# A nanobody against a plant glutathione S-transferase

The target is a glutathione S-transferase from a flowering plant, possibly one domain of it: MEASTVGGFQLLGFWASPFSLKVEVALKLKGIPYEYQEEDLQKKSDSLLRFNPIYKTVPVLAHDGRPIAESLIILEYLDDILADPPLLPADPYSRSRIRFWVDFFYTKVCAKFHQELDYALP

The starting binder is a nanobody (VHH): EVQLVESGGGLVQPGGSLRLSCAASGRTDSLIIQGWYRQAPGKGRELVAGINALRGRKGYADSVKGRFTISRDNAKNTLYLQMNSLRPEDTAVYYCAFGDFSSGYIGFSDSGYWGQGTLVTVSS

Folding the sequences together gives this model.
Amino acid sequence: MEASTVGGFQLLGFWASPFSLKVEVALKLKGIPYEYQEEDLQKKSDSLLRFNPIYKTVPVLAHDGRPIAESLIILEYLDDILADPPLLPADPYSRSRIRFWVDFFYTKVCAKFHQELDYALP
Amino acid sequence: EVQLVESGGGLVQPGGSLRLSCAASGRTDSLIIQGWYRQAPGKGRELVAGINALRGRKGYADSVKGRFTISRDNAKNTLYLQMNSLRPEDTAVYYCAFGDFSSGYIGFSDSGYWGQGTLVTVSS
């Protein structure tokens, strides 16, 4: 009967992705139960294409069927819904620097090399 | 330094099984992404199976899914590939590779460590 867990979370991930790993570790640190779905990035599932139609990448965290994409955004979301233990620095300046470098690599570097640098875990 | 030694290759009939081993030595604690590649003569090298040694998540090429199983023995620092229901098209030199996340996330060629390879021949 217990199909609806307290968390209601599903993580779409890829076995070799550091970004997927970081979200998995974050969920474990927060004690949030989740279902995991492994994606084949050469044959992406209908769920992935529906949940992240713009980038079609992992990780994607679905909370009660509502998707949150991109590892840094997911970590911020998890900190917003359950503050302890924190995943990102408490210091606002440090957080702003993380956001700057993620944006820089995403905008200027990642598109060419399909890389995403994640500074969420110190 | 890290060294990887493959073993377990050989000649086997179609439908048979083999287990490949990759014994790792040296400091491999940070080499979380581990896998098996194969290269048939005259063809490119392809990923067969991979494992995230930290979480145990695994990935397989479509051509081997359901027939091959990747696993680790952490105590022996050894990576395995159990190959069942072998077919002639599985004939190739099989290589193991270890890498970390900083080495390019997918693929091991630029910053990964590779073994010397072990030949698997599937033939009547």

The site on the target combines helical residues (P18, F19, L21, K22, E24, V25, K28, F105, C110, F113), strand residues (Y36, E38) and loop residues (W15, A16, S17, Y34, D40, K43, L117, D118, Y119). It mixes aromatic and aliphatic surface with charges of both signs.

Residues are numbered sequentially along each chain, not by an antibody scheme. All structures and outcomes here are computed by modelling, and none is measured. Every swap is in the binder, and each candidate is compared with the running best. At first that is the starting nanobody, which the model cannot place reliably on the target.

## Candidate 1: G50A + I51E + Y105F

G50A + I51E in CDR2, with Y105F in CDR3, is predicted to be damaging. The swaps add a methyl group, introduce a charge and remove a hydroxyl. Neither design has a dependable pose, so contacts cannot explain the result.

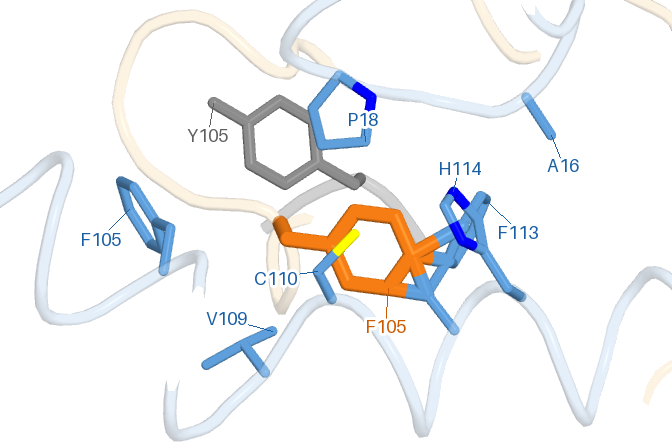
Binder Y105F near target P18, F105 and F113, with the earlier binder laid onto the new pose; the old side chain is gray, the new one orange and target residues blue. Dashes in these pictures mark polar contacts in a single prediction; a bond that most other predictions lack is treated as absent in the text.

## Candidate 2: R57V + G59W + Y105N

With R57V + G59W in CDR2 and Y105N in CDR3, the binder ranks lower. It trades away a positive charge, gains an indole and loses a phenol ring, but its placement remains too uncertain to show which change matters.

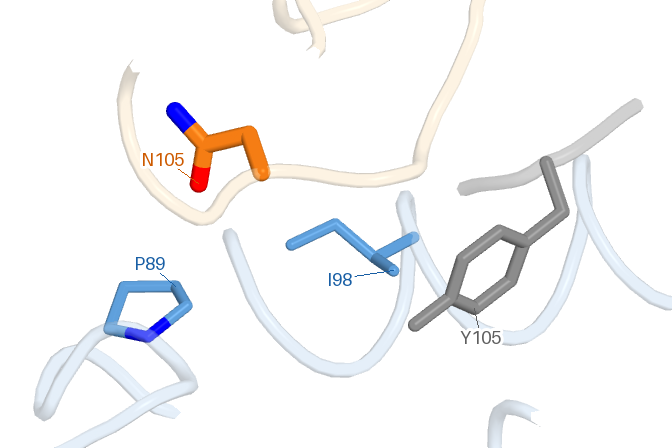
Binder Y105N near target P89 and I98, with the earlier binder laid onto the new pose.

## Candidate 3: I33T + G50A + R57Q

I33T in CDR1, joined by G50A + R57Q in CDR2, comes out behind in the prediction. Threonine is smaller and more polar than isoleucine, and glutamine lacks arginine's charge. Again there is no reliable interface to interpret.

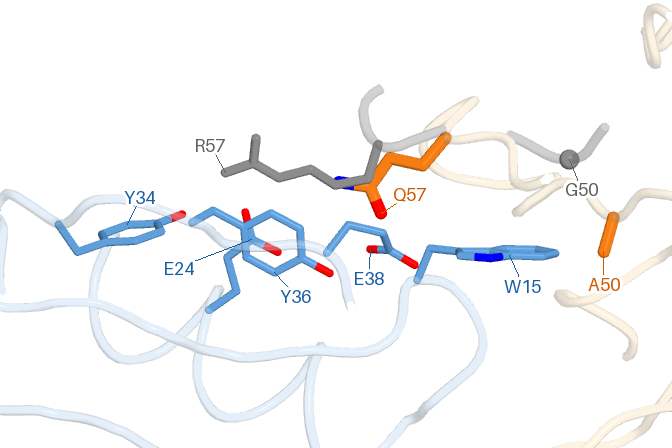
Binder R57Q and G50A with target W15, E24, Y36 and E38.

## Candidate 4: G50P

G50P in CDR2 is predicted to be harmful. Proline restricts the backbone and removes its amide hydrogen, which might disturb the local fold, though no trustworthy pose supports that idea. The starting nanobody remains the running best.

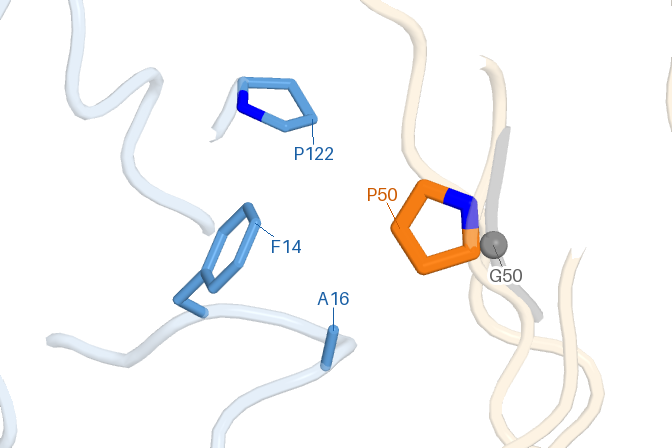
Binder G50P near target F14, A16 and P122, with the earlier binder laid onto the new pose.

## Candidate 5: R55F

R55F in CDR2 is expected to enhance affinity greatly. A defined pose emerges, with the phenylalanine against target L21, E24, V25 and K28. The ring probably suits the nonpolar surface of L21 and V25 and the carbon stems of the charged residues, whereas arginine would bring a positive charge close to K28. This becomes the running best.

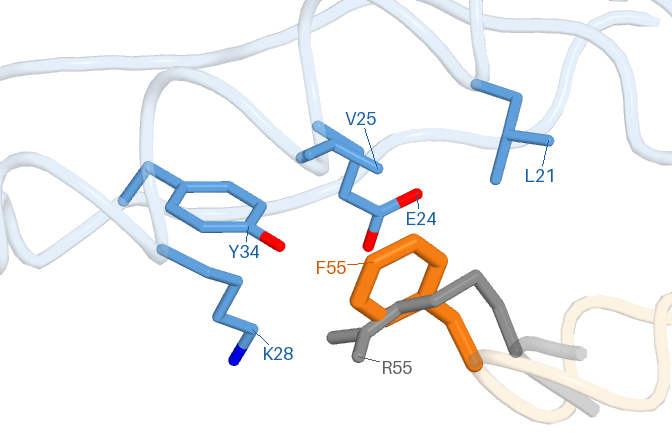
Binder R55F with target L21, E24, V25 and K28.

## Candidate 6: R57L

R57L in CDR2 ranks far lower. The arginine lies against target W15 and Y36 and forms a salt bridge with E24; with leucine, the model no longer settles on a pose. Leucine cannot pair with a carboxylate, which suggests that this position needs a polar partner for E24.

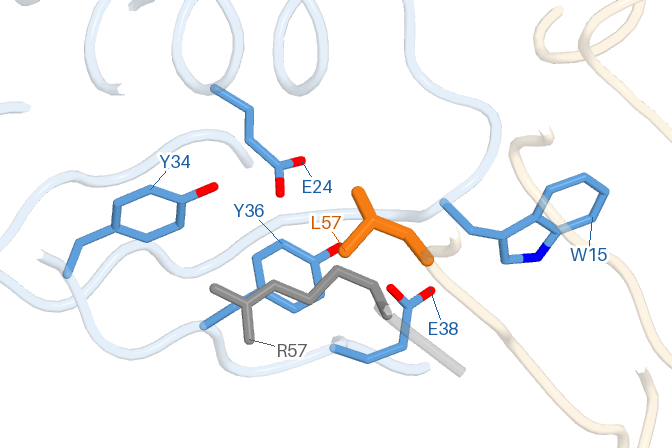
Binder R57L with target W15, E24 and Y36.

## Candidate 7: F101Y

F101Y in CDR3 is predicted to be tolerated, with no real gain. Either ring rests on target S17, P18 and L21, and the added hydroxyl finds no evident partner. The running best keeps F101.

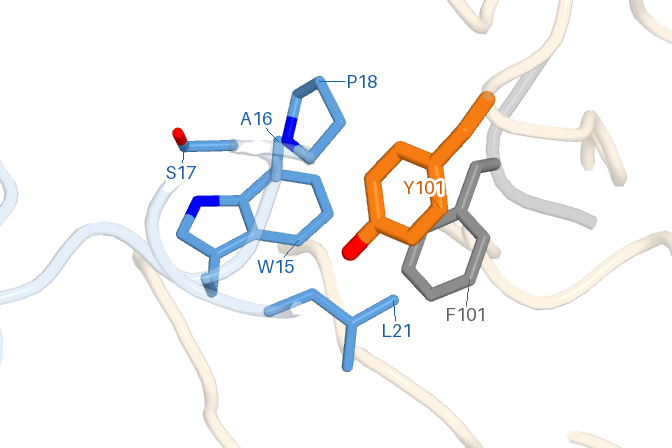
Binder F101Y with target S17, P18 and L21.

## Candidate 8: G50V + F55M + R57M

The CDR2 combination G50V + F55M + R57M is predicted to be very damaging. The pose becomes uncertain. Valine adds bulk where glycine only grazes target W15, while the methionines replace both the ring on L21 and V25 and the salt bridge to E24. Any of these could contribute.

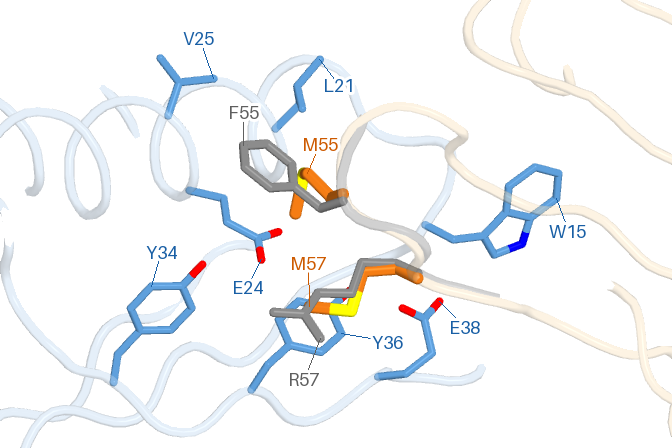
Binder F55M and R57M near target W15, L21, E24 and V25, with the variant laid onto the earlier design's pose.

## Candidate 9: I51Y + F55L + R57Q

I51Y + F55L + R57Q, all in CDR2, is expected to reduce affinity. Binder position 51 still only brushes target W15, and leucine meets the same residues as F55. Glutamine stays against target W15 and Y36 and hydrogen-bonds to E24 in place of the salt bridge. Elsewhere, binder K65 loses its salt bridge with target D40. That loss or the smaller side chain at 55 may matter, but the swaps cannot be separated.

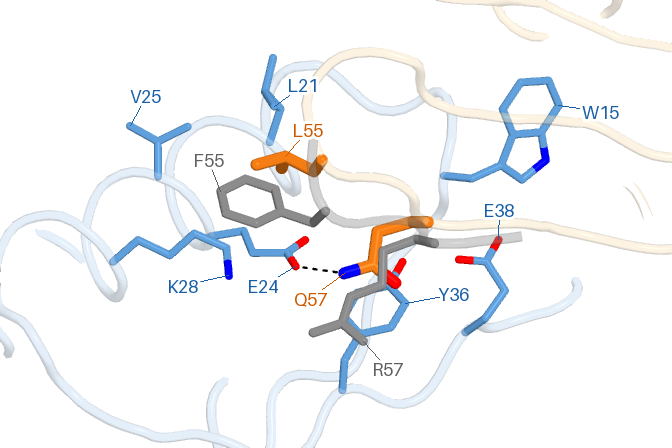
Binder F55L and R57Q with target W15, L21, E24 and V25.

## Candidate 10: R57H

R57H in CDR2 is predicted to be advantageous. Histidine sits against target W15, E24 and Y36, exchanging the salt bridge with E24 for a hydrogen bond, although binder L54 slips off target L21. A compact polar ring seems to suit both the aromatic neighbours and the carboxylate, so a salt bridge appears unnecessary. H57 is carried forward.

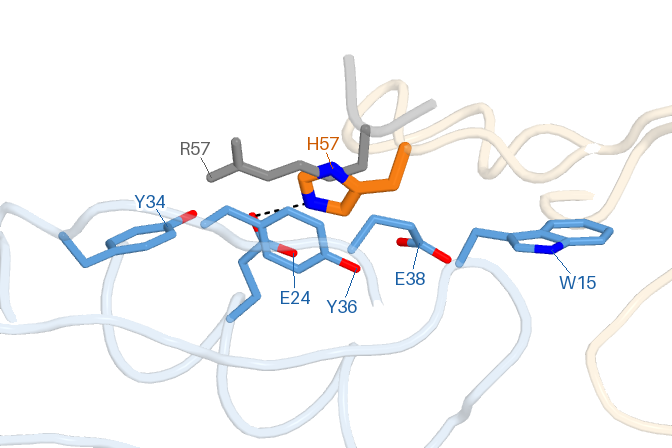
Binder R57H with target W15, E24 and Y36.

## Candidate 11: G104M

G104M in CDR3 leaves the ranking about level. Glycine has no consistent contact with the target, and methionine reaches only A16, apparently too little to matter. The running best is unchanged.

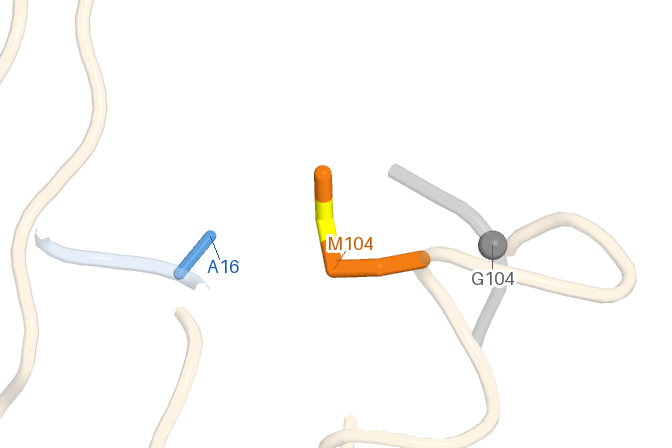
Binder G104M beside target A16.

## Candidate 12: K58T

K58T in CDR2 is predicted to be harmless but no better. Lysine and threonine both merely skim target W15 and E38, so the charge probably does little here. The swap is not kept.

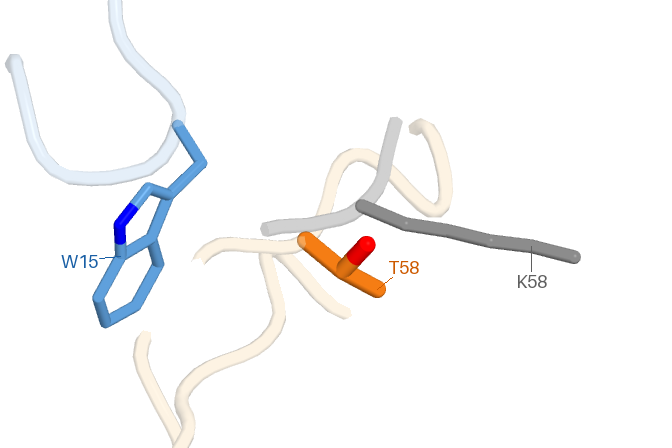
Binder K58T beside target W15.

## Candidate 13: N52G + K58T + G104M

N52G + K58T in CDR2, with G104M in CDR3, comes out ahead in the prediction. Binder position 52 gives up a hydrogen bond to the backbone of target W15, position 58 stays peripheral, and the pose shifts. The methionine now spreads across target A16, S17, P18 and L21. Binder L47 gains contact with target Y119, L54 with L21, and F101 with K22.

K58T and G104M are each neutral alone, so removing the asparagine may let the binder settle where methionine is useful. N52G is not tested alone, however, and the credit belongs to the combination. All three swaps enter the running best.

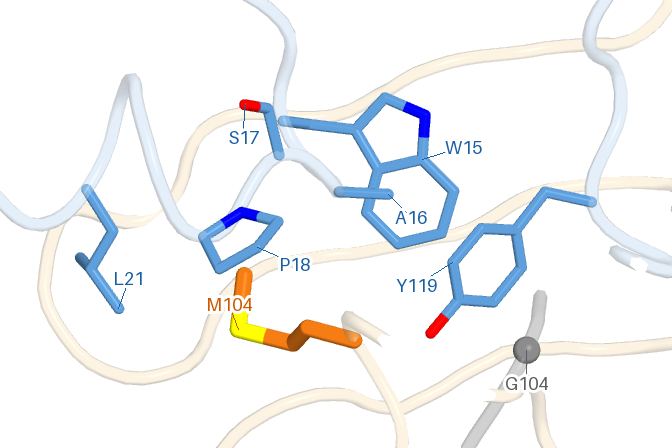
Binder G104M with target A16, S17, P18 and L21, with the earlier binder laid onto the new pose.

## Candidate 14: G59F

G59F in CDR2 ranks lower. The new ring presses on target W15, which glycine scarcely reaches, but the pose moves. Binder L47 loses target W15 and Y119, and binder F101 loses K22. The added bulk seems to displace more useful packing than it supplies.

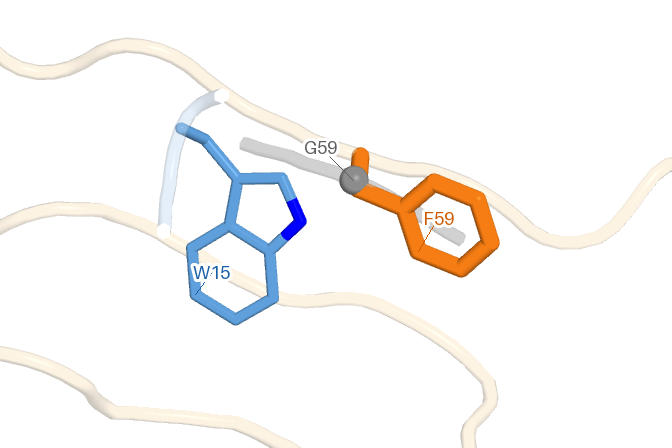
Binder G59F beside target W15.

## Candidate 15: F55N

F55N in CDR2 is expected to reduce affinity sharply. Asparagine keeps target L21 but no longer reaches E24, V25 or K28. Binder L47 also leaves target W15 and Y119, and F101 leaves K22. A short polar side chain apparently cannot cover this helical patch or steady the rest of the interface.

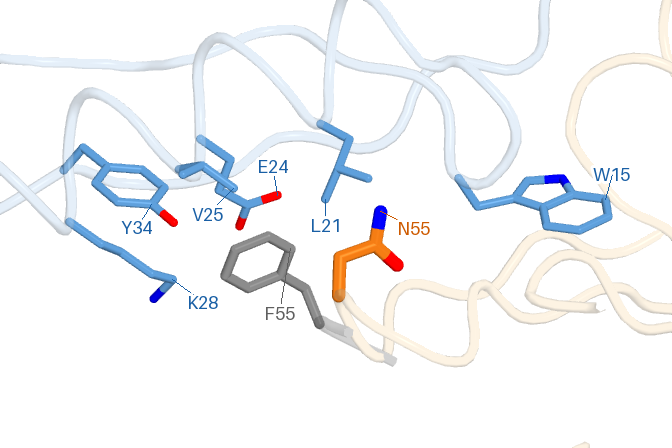
Binder F55N with target L21, E24, V25 and K28.

## Candidate 16: Y105F

Y105F in CDR3 is predicted to be tolerated, ranking about the same. The phenylalanine stays on target P18 and F19 but gives up the hydrogen bond to K22 and contact with the target's own F105 and C110. Binder L47 loses target Y119, and binder D62 its salt bridge with target K43. The contacts do not explain why these losses cost so little. Tyrosine stays in the running best.

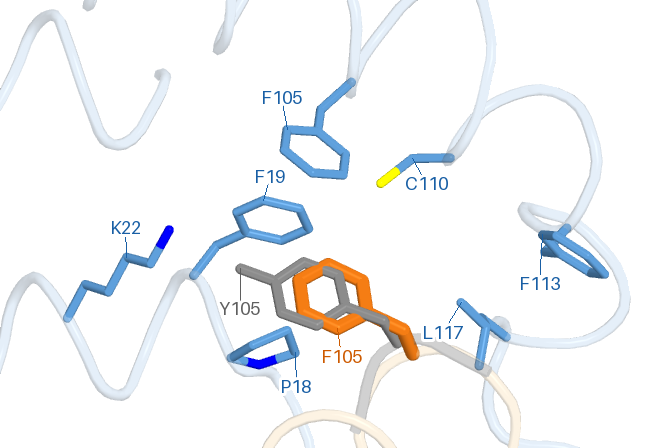
Binder Y105F with target P18, F19, K22, F105 and C110.

## Candidate 17: H57R + F101R + M104A

H57R in CDR2, with F101R + M104A in CDR3, comes out far behind in the prediction. R57 restores the salt bridge to target E24, but R101 retains only P18, losing L21 and K22, and A104 makes only glancing contacts. The pose shifts, parting binder L47 from target Y119 and breaking binder Y105's hydrogen bond to K22. Lost hydrophobic packing is a plausible cause, though no single swap can be blamed.

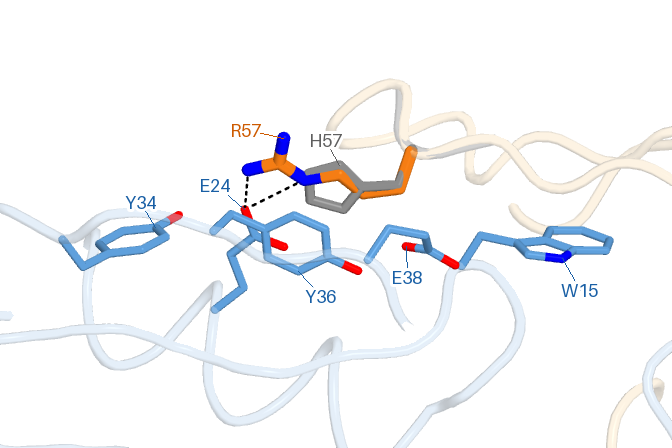
Binder H57R with target W15, E24 and Y36.

## The final design

Candidate 13 is the overall best, carrying N52G + R55F + R57H + K58T + G104M. It ranks far higher than the start, with a moderately confident predicted interface.

Its sequence is: EVQLVESGGGLVQPGGSLRLSCAASGRTDSLIIQGWYRQAPGKGRELVAGIGALFGHTGYADSVKGRFTISRDNAKNTLYLQMNSLRPEDTAVYYCAFGDFSSMYIGFSDSGYWGQGTLVTVSS

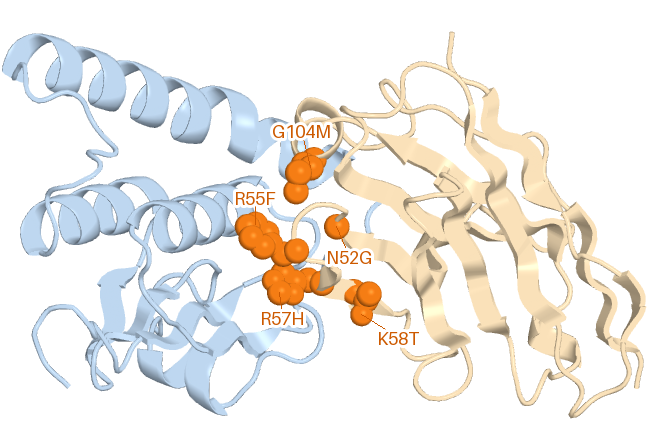
The final complex, with the target pale blue, the binder pale orange and the side chains that differ from the start as orange spheres.

## What the target wants

The predictions favor two features in CDR2 above all: a large hydrophobic side chain at 55, with phenylalanine the best tried, on target L21 and V25; and a hydrogen-bonding ring at 57, histidine, against target W15, Y36 and E24.

In CDR3 they favor aromatic residues at 101 and 105 around target P18, where phenylalanine and tyrosine perform similarly. Methionine at 104 covers target A16 to L21, but its predicted benefit appears only alongside G52 and T58.

Other modelled contacts support these. Binder I33 and L47 flank target W15, I106 meets F113, and F108 meets Y119. Binder S103 and S109 hydrogen-bond to target Y119 and D118, respectively, while framework D62 and K65 pair with target K43 and D40, although D62 also lies near the like-charged D40.

The predictions disfavor arginine or asparagine at 55, a purely aliphatic side chain at 57, a bulky ring at 59, and combinations that strip hydrophobic surface from 101 and 104.